Scientist: A tryptophan stands in a loop of this site, just ahead of a pair of aspartates. It belongs to our target, a polymerase beta nucleotidyltransferase domain-containing protein from the Patescibacteria group.

The target sequence is: MVIKKTTTELAKKFVRDYITYLKKDKKVPIKKAYLFGSYVSNKQRNWSDIDVAIVSDKFKGKVDPYEYLWLNLRDIDVQRGIEPVGFHPKDFINQDPLAWEIKQNGIAIKFDR

The starting antibody Fv is: VH: QVQLLESGAVLARPGTSVKISCKASGFKLRAYTMHWVKQRPGQGLEWIGGNNAARGVSMYDPKFQGRVTITADTSTSTVFMELSSLRSEDTAVYYCARKFLKTFDYWGQGTLVTVSS VL: DIQMTQSPSSLSASVGDRVTITCKASQDIGNVLSWYQQKPEKAPKSLIYYARVLQDGVPSRFSGSGSGTDYTLTISSLQPEDFATYYCLQTGFLPFTFGGGTKVEIK

Colleague: That is target W47, followed closely by D49 and D51. Numbering runs sequentially along each chain, without any antibody scheme. Every structure and outcome here is computed, and none comes from an assay. We compare each variant with the parent sequence, meaning the best design up to that point.

Scientist: What happens with light Y50D?

Colleague: It is predicted to bind far more weakly, so the parent sequence stays. Light Y50, in CDR-L2, rests against target F36 and L98. With aspartate there, the calculation finds no reliable binding pose. A small charged group is probably a poor substitute for a ring on such a hydrophobic patch, particularly with acidic target residues nearby.

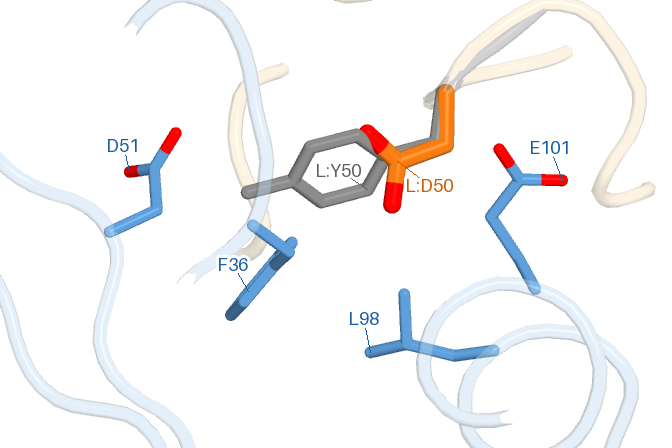
Light Y50D, laid onto the earlier pose, is shown with the old side chain in gray, the new one in orange, and target F36, D51, L98 and E101 in blue. Dashes in these pictures mark polar contacts in a single prediction; the description keeps to bonds found in a majority of the models.

Scientist: And heavy A31P?

Colleague: That is expected to hurt, and we drop it. Heavy A31, in CDR-H1, touches target E67 and L71, and its backbone hydrogen-bonds to Y66. Proline gives these up and lies against target W70, while heavy R30 and T33 lose their hold on that tryptophan. Light F93 picks up target N42. Proline restricts the backbone and has no amide hydrogen, which may unsettle the loop.

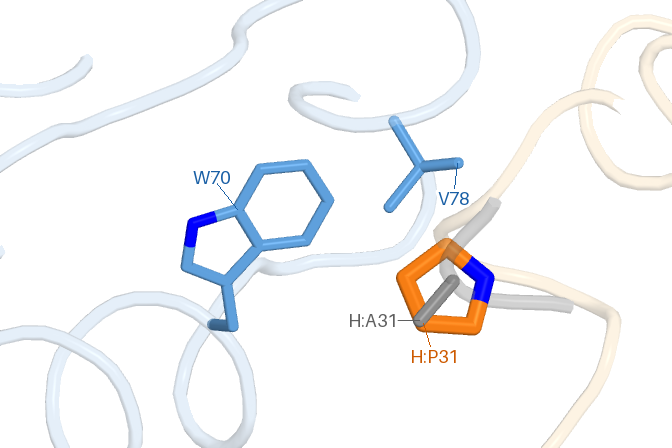
Heavy A31P is shown near target W70 and V78, with the old binder laid onto the new pose.

Scientist: How about heavy F100T together with light Y50S?

Colleague: The pair is a large predicted loss, and neither edit is kept. Heavy F100, in CDR-H3, lies against target Y66, and light Y50 covers target F36 and L98. With small polar residues replacing both rings, no dependable pose emerges. Lost packing is the likely cause, but we can't divide the blame between the edits.

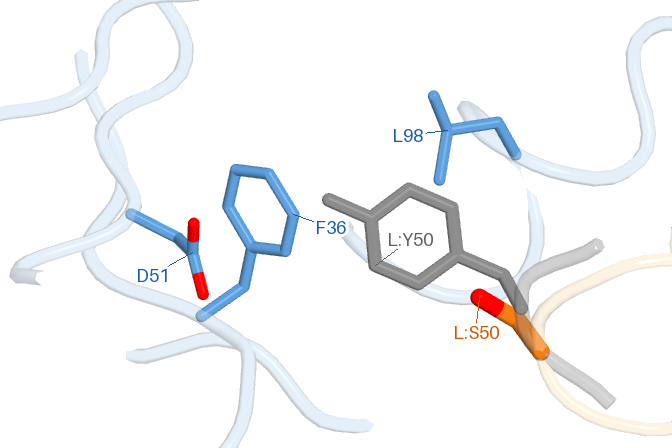
Light Y50S is shown beside target F36, D51 and L98.

Scientist: What does heavy K102Y do?

Colleague: It is strongly disfavored by the calculation, so lysine stays. Heavy K102 reaches from CDR-H3 into an acidic cluster, forming salt bridges with target D49, D51 and E83. The tyrosine variant has no convincing pose. I infer that these carboxylates need a positive partner, which a bulky neutral ring cannot supply.

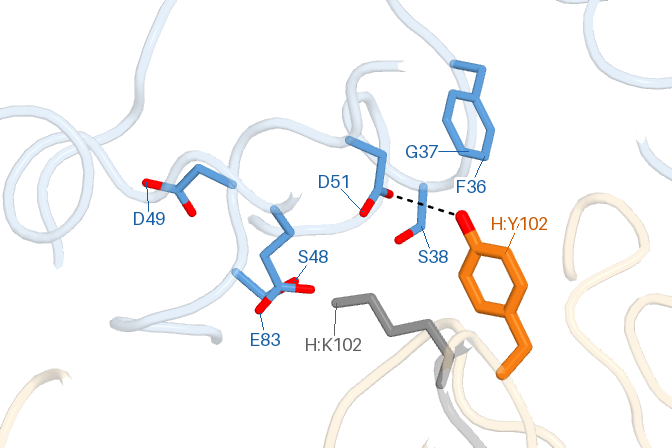
Heavy K102Y is shown among target residues including D49, D51 and E83.

Scientist: And light F96P?

Colleague: Predicted binding is about the same, and the parent sequence stands. Neither residue at this CDR-L3 position keeps a steady contact with the target. Elsewhere, heavy Y32 gains packing against target E67, while heavy A31 loses its hydrogen bond to target Y66 and light F93 leaves target Q44. Those shifts seem to have little net effect.

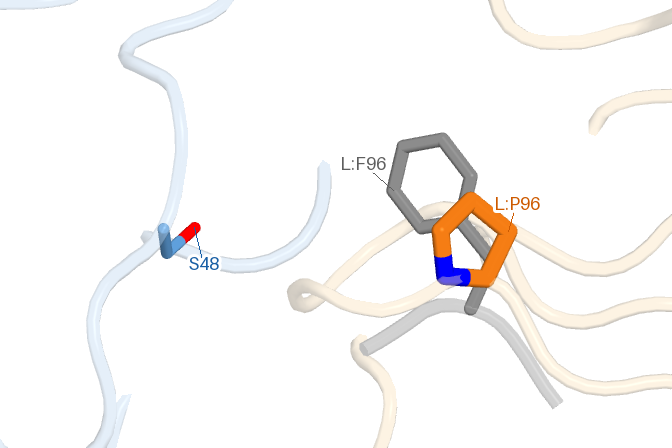
Light F96P is shown near target S48.

Scientist: What about light L94Y?

Colleague: It is predicted to bind far more tightly and becomes the parent sequence. The leucine, also in CDR-L3, only grazes target N46. Tyrosine packs against target W47 and D49, hydrogen-bonds to D49, and makes a backbone-to-backbone hydrogen bond with W47. A broad ring with a polar tip seems well suited to a loop that is both aromatic and acidic. The predicted gain comes despite heavy A31 losing its hydrogen bond to target Y66 and light V32 leaving target S38.

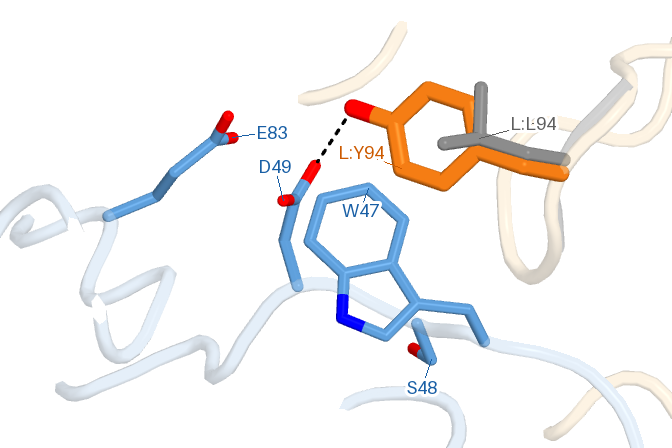
Light L94Y is shown with target W47, S48, D49 and E83.

Scientist: How does heavy A31S fare?

Colleague: It is predicted to bind worse, so we keep alanine. Its methyl group nestles against target E67 and L71, whereas serine only brushes those residues, along with Y66 and W70. The hydroxyl may be harder to bury next to leucine, and it finds no steady hydrogen bond in return.

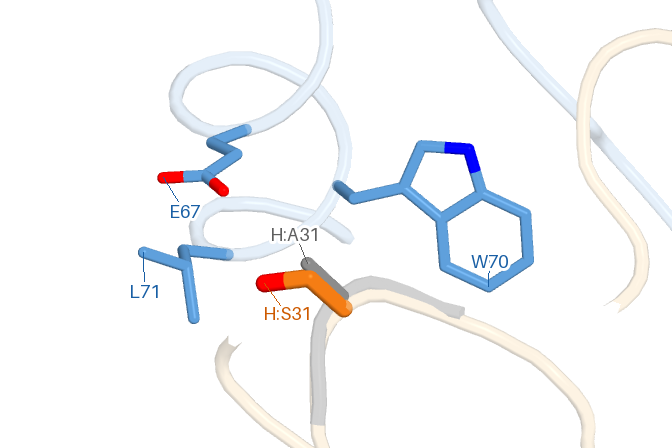
Heavy A31S is shown beside target E67, W70 and L71.

Scientist: And light Y50F with light V53P?

Colleague: Together they are expected to help, and both enter the parent sequence. Light F50 still lies against target F36 and L98, and light P53 meets target P97 as valine does. The contacts therefore don't explain the difference. Shedding a hydroxyl might suit the hydrophobic patch, or proline might steady CDR-L2, but neither edit is tested alone.

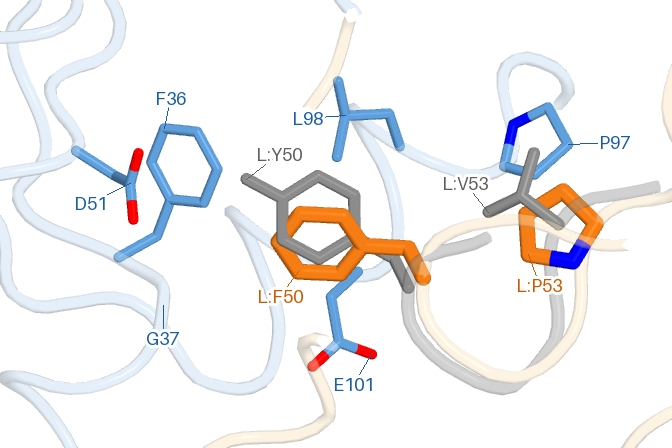
Light Y50F and V53P are shown with target residues including F36, P97, L98 and E101.

Scientist: What comes of light F50N?

Colleague: A large predicted loss, so phenylalanine remains. The ring's packing against target F36 and L98 gives way to faint contact with L98 and E101. Asparagine is neutral, so negative charge is unlikely to be the whole explanation for the aspartate result. Every small polar replacement here fares badly, which suggests that the patch needs the ring's broad nonpolar surface.

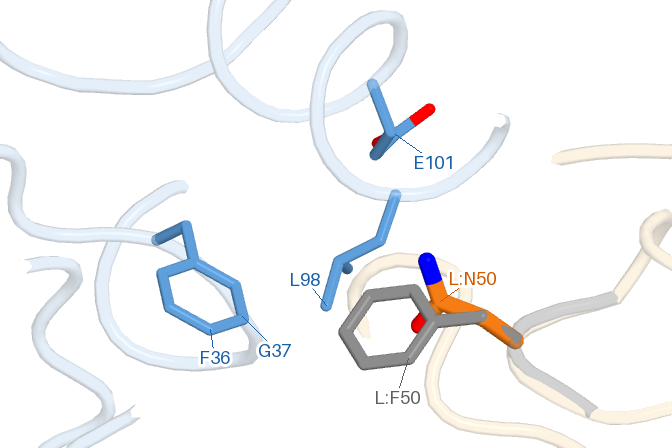
Light F50N is shown with target F36, G37, L98 and E101.

Scientist: How about heavy Y32R plus light Y94E?

Colleague: That variant is predicted to bind much worse and is set aside. Heavy Y32, in CDR-H1, packs against target Y66 and E67 and hydrogen-bonds to E67. Arginine keeps Y66 but trades E67 for a salt bridge with target D64. Light E94 loses the tyrosine's contacts and puts a negative charge close to target D49. Heavy V57 also leaves target M1, and light G92 loses its backbone hydrogen bond to target S38. Repulsion is a plausible culprit, though either edit could contribute.

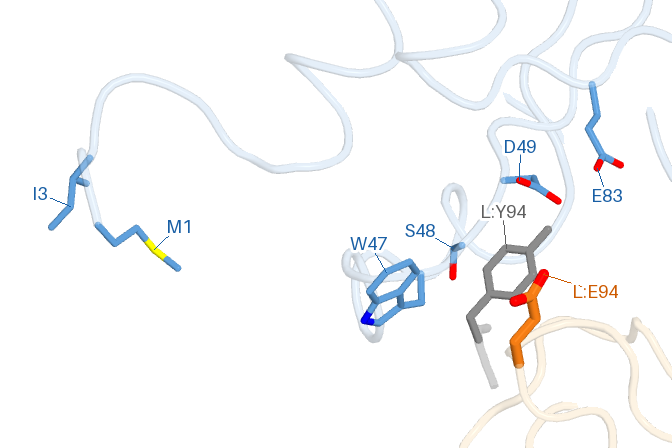
Light Y94E is shown with target residues including W47, S48, D49 and E83.

Scientist: And heavy Y32T by itself?

Colleague: The calculation disfavors it, and tyrosine stays. Threonine loses the packing against target Y66 and E67 and the hydrogen bond to E67, leaving only a light touch on W70. It is probably too short to reach the same partners. A new contact between heavy M59 and target W47 apparently doesn't compensate.

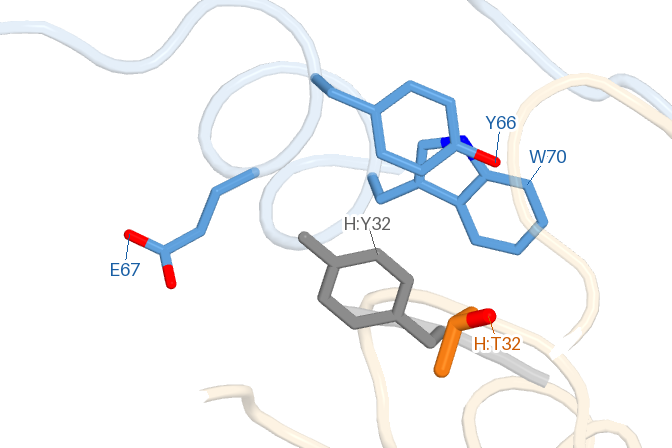
Heavy Y32T is shown near target Y66, E67 and W70.

Scientist: What does heavy F100R do?

Colleague: It is a predicted gain and joins the parent sequence. Arginine still lies against target Y66, as phenylalanine does, and adds a salt bridge with target D64. Next door, heavy L101 gains packing and a backbone hydrogen bond with that same tyrosine. Heavy K28 loses its salt bridge to target E67, and heavy V57 leaves target M1. Arginine probably suits this spot because its long side chain can cover a ring while delivering charge to the acid beside it.

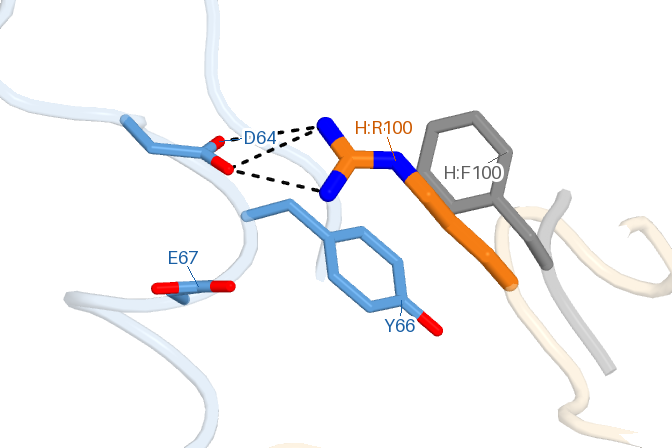
Heavy F100R is shown with target D64, Y66 and E67.

Scientist: And light Q27D?

Colleague: The prediction is essentially unchanged, so the edit isn't carried forward. Glutamine, in CDR-L1, hydrogen-bonds to target N46, while aspartate rests against target K43 instead. The two contacts may be of similar value, or neither may matter much.

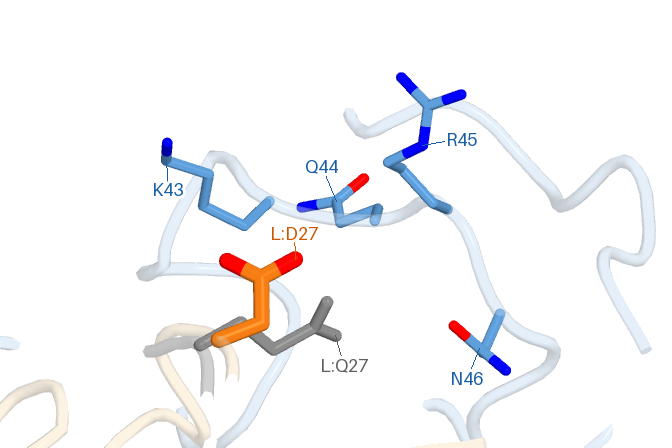
Light Q27D is shown beside target K43, Q44, R45 and N46.

Scientist: What about heavy A31I with light Y49N?

Colleague: This pair is predicted to bind more weakly, and we keep neither. Heavy I31 touches target E67 and L71 just as alanine does. Light Y49, a framework residue, only skims target L98, and asparagine has no consistent target contact. These small differences leave the result unexplained. Isoleucine could crowd its site, or the tyrosine could support neighboring loops, but we can't separate the two.

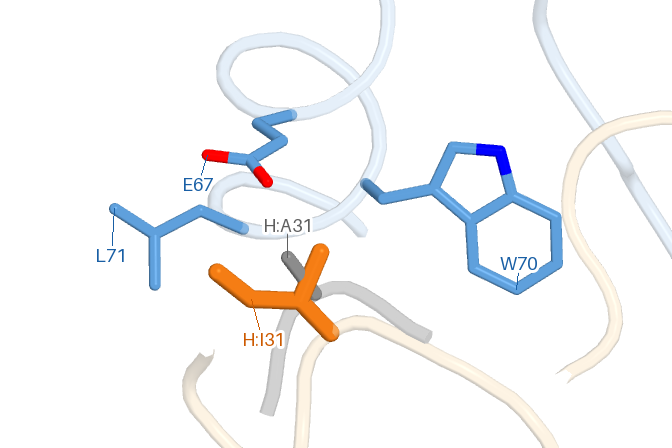
Heavy A31I is shown with target E67, W70 and L71.

Scientist: How does light Y94P fare?

Colleague: It is expected to hurt, so the parent sequence is retained. Proline hardly reaches target W47 and loses the backbone hydrogen bond to it, along with the packing and hydrogen bond at D49. Light V32 regains target S38, apparently to little effect. Proline has neither tyrosine's hydroxyl nor a backbone amide hydrogen, which could account for the missing bonds.

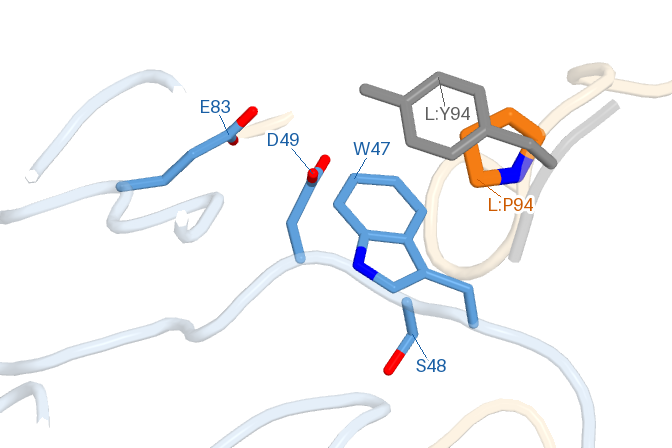
Light Y94P is shown with target W47, S48, D49 and E83.

Scientist: And light Y94L?

Colleague: Returning to leucine is a predicted loss, and tyrosine stays. Leucine only grazes target W47, with no backbone bond to it and no hold on D49. Light Q27 also loses its hydrogen bond to target N46. Leucine does have an amide hydrogen, so that alone seems insufficient. Tyrosine's side chain probably helps seat the backbone against the target loop.

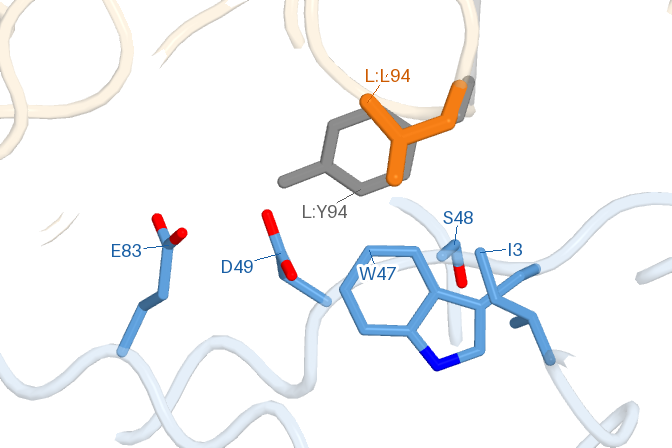
Light Y94L is shown with target residues including W47, S48, D49 and E83.

Scientist: Which design is best overall?

Colleague: The one carrying light L94Y, Y50F and V53P with heavy F100R. It is predicted to bind far better than the starting design, and its modelled interface is confident.

Its sequence is: VH: QVQLLESGAVLARPGTSVKISCKASGFKLRAYTMHWVKQRPGQGLEWIGGNNAARGVSMYDPKFQGRVTITADTSTSTVFMELSSLRSEDTAVYYCARKRLKTFDYWGQGTLVTVSS VL: DIQMTQSPSSLSASVGDRVTITCKASQDIGNVLSWYQQKPEKAPKSLIYFARPLQDGVPSRFSGSGSGTDYTLTISSLQPEDFATYYCLQTGFYPFTFGGGTKVEIK

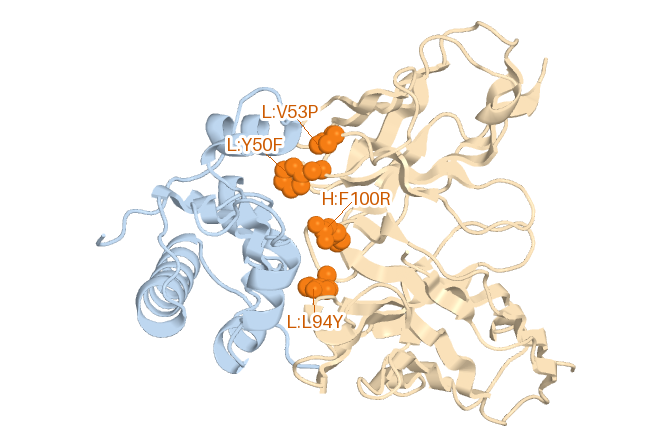
The whole final complex is shown with the target in pale blue, the binder in pale orange, and the side chains that differ from the start as orange spheres.

Scientist: So what does this target want from a binder?

Colleague: The predictions favor positive charge facing its acids and aromatic rings against its nonpolar surfaces. Heavy K102 serves target D49, D51 and E83, with heavy K99 also pairing with E83. Heavy R100 combines a salt bridge to target D64 with packing on Y66. Light 94 does best as tyrosine against target W47 and D49, and light 50 as an aromatic over target F36 and L98, with F50 and P53 favored as a pair. Along the target helix bearing Y66, E67 and L71, the preference is for tyrosine at heavy 32 and small, nonpolar alanine at heavy 31.

Light 27 and 96 appear to tolerate the edits tried. The predictions argue against small polar residues at light 50 or heavy 32, proline or serine at heavy 31, and leucine or proline at light 94. They also argue against giving up the charge at heavy 102 and, less certainly, against placing an acid next to target D49.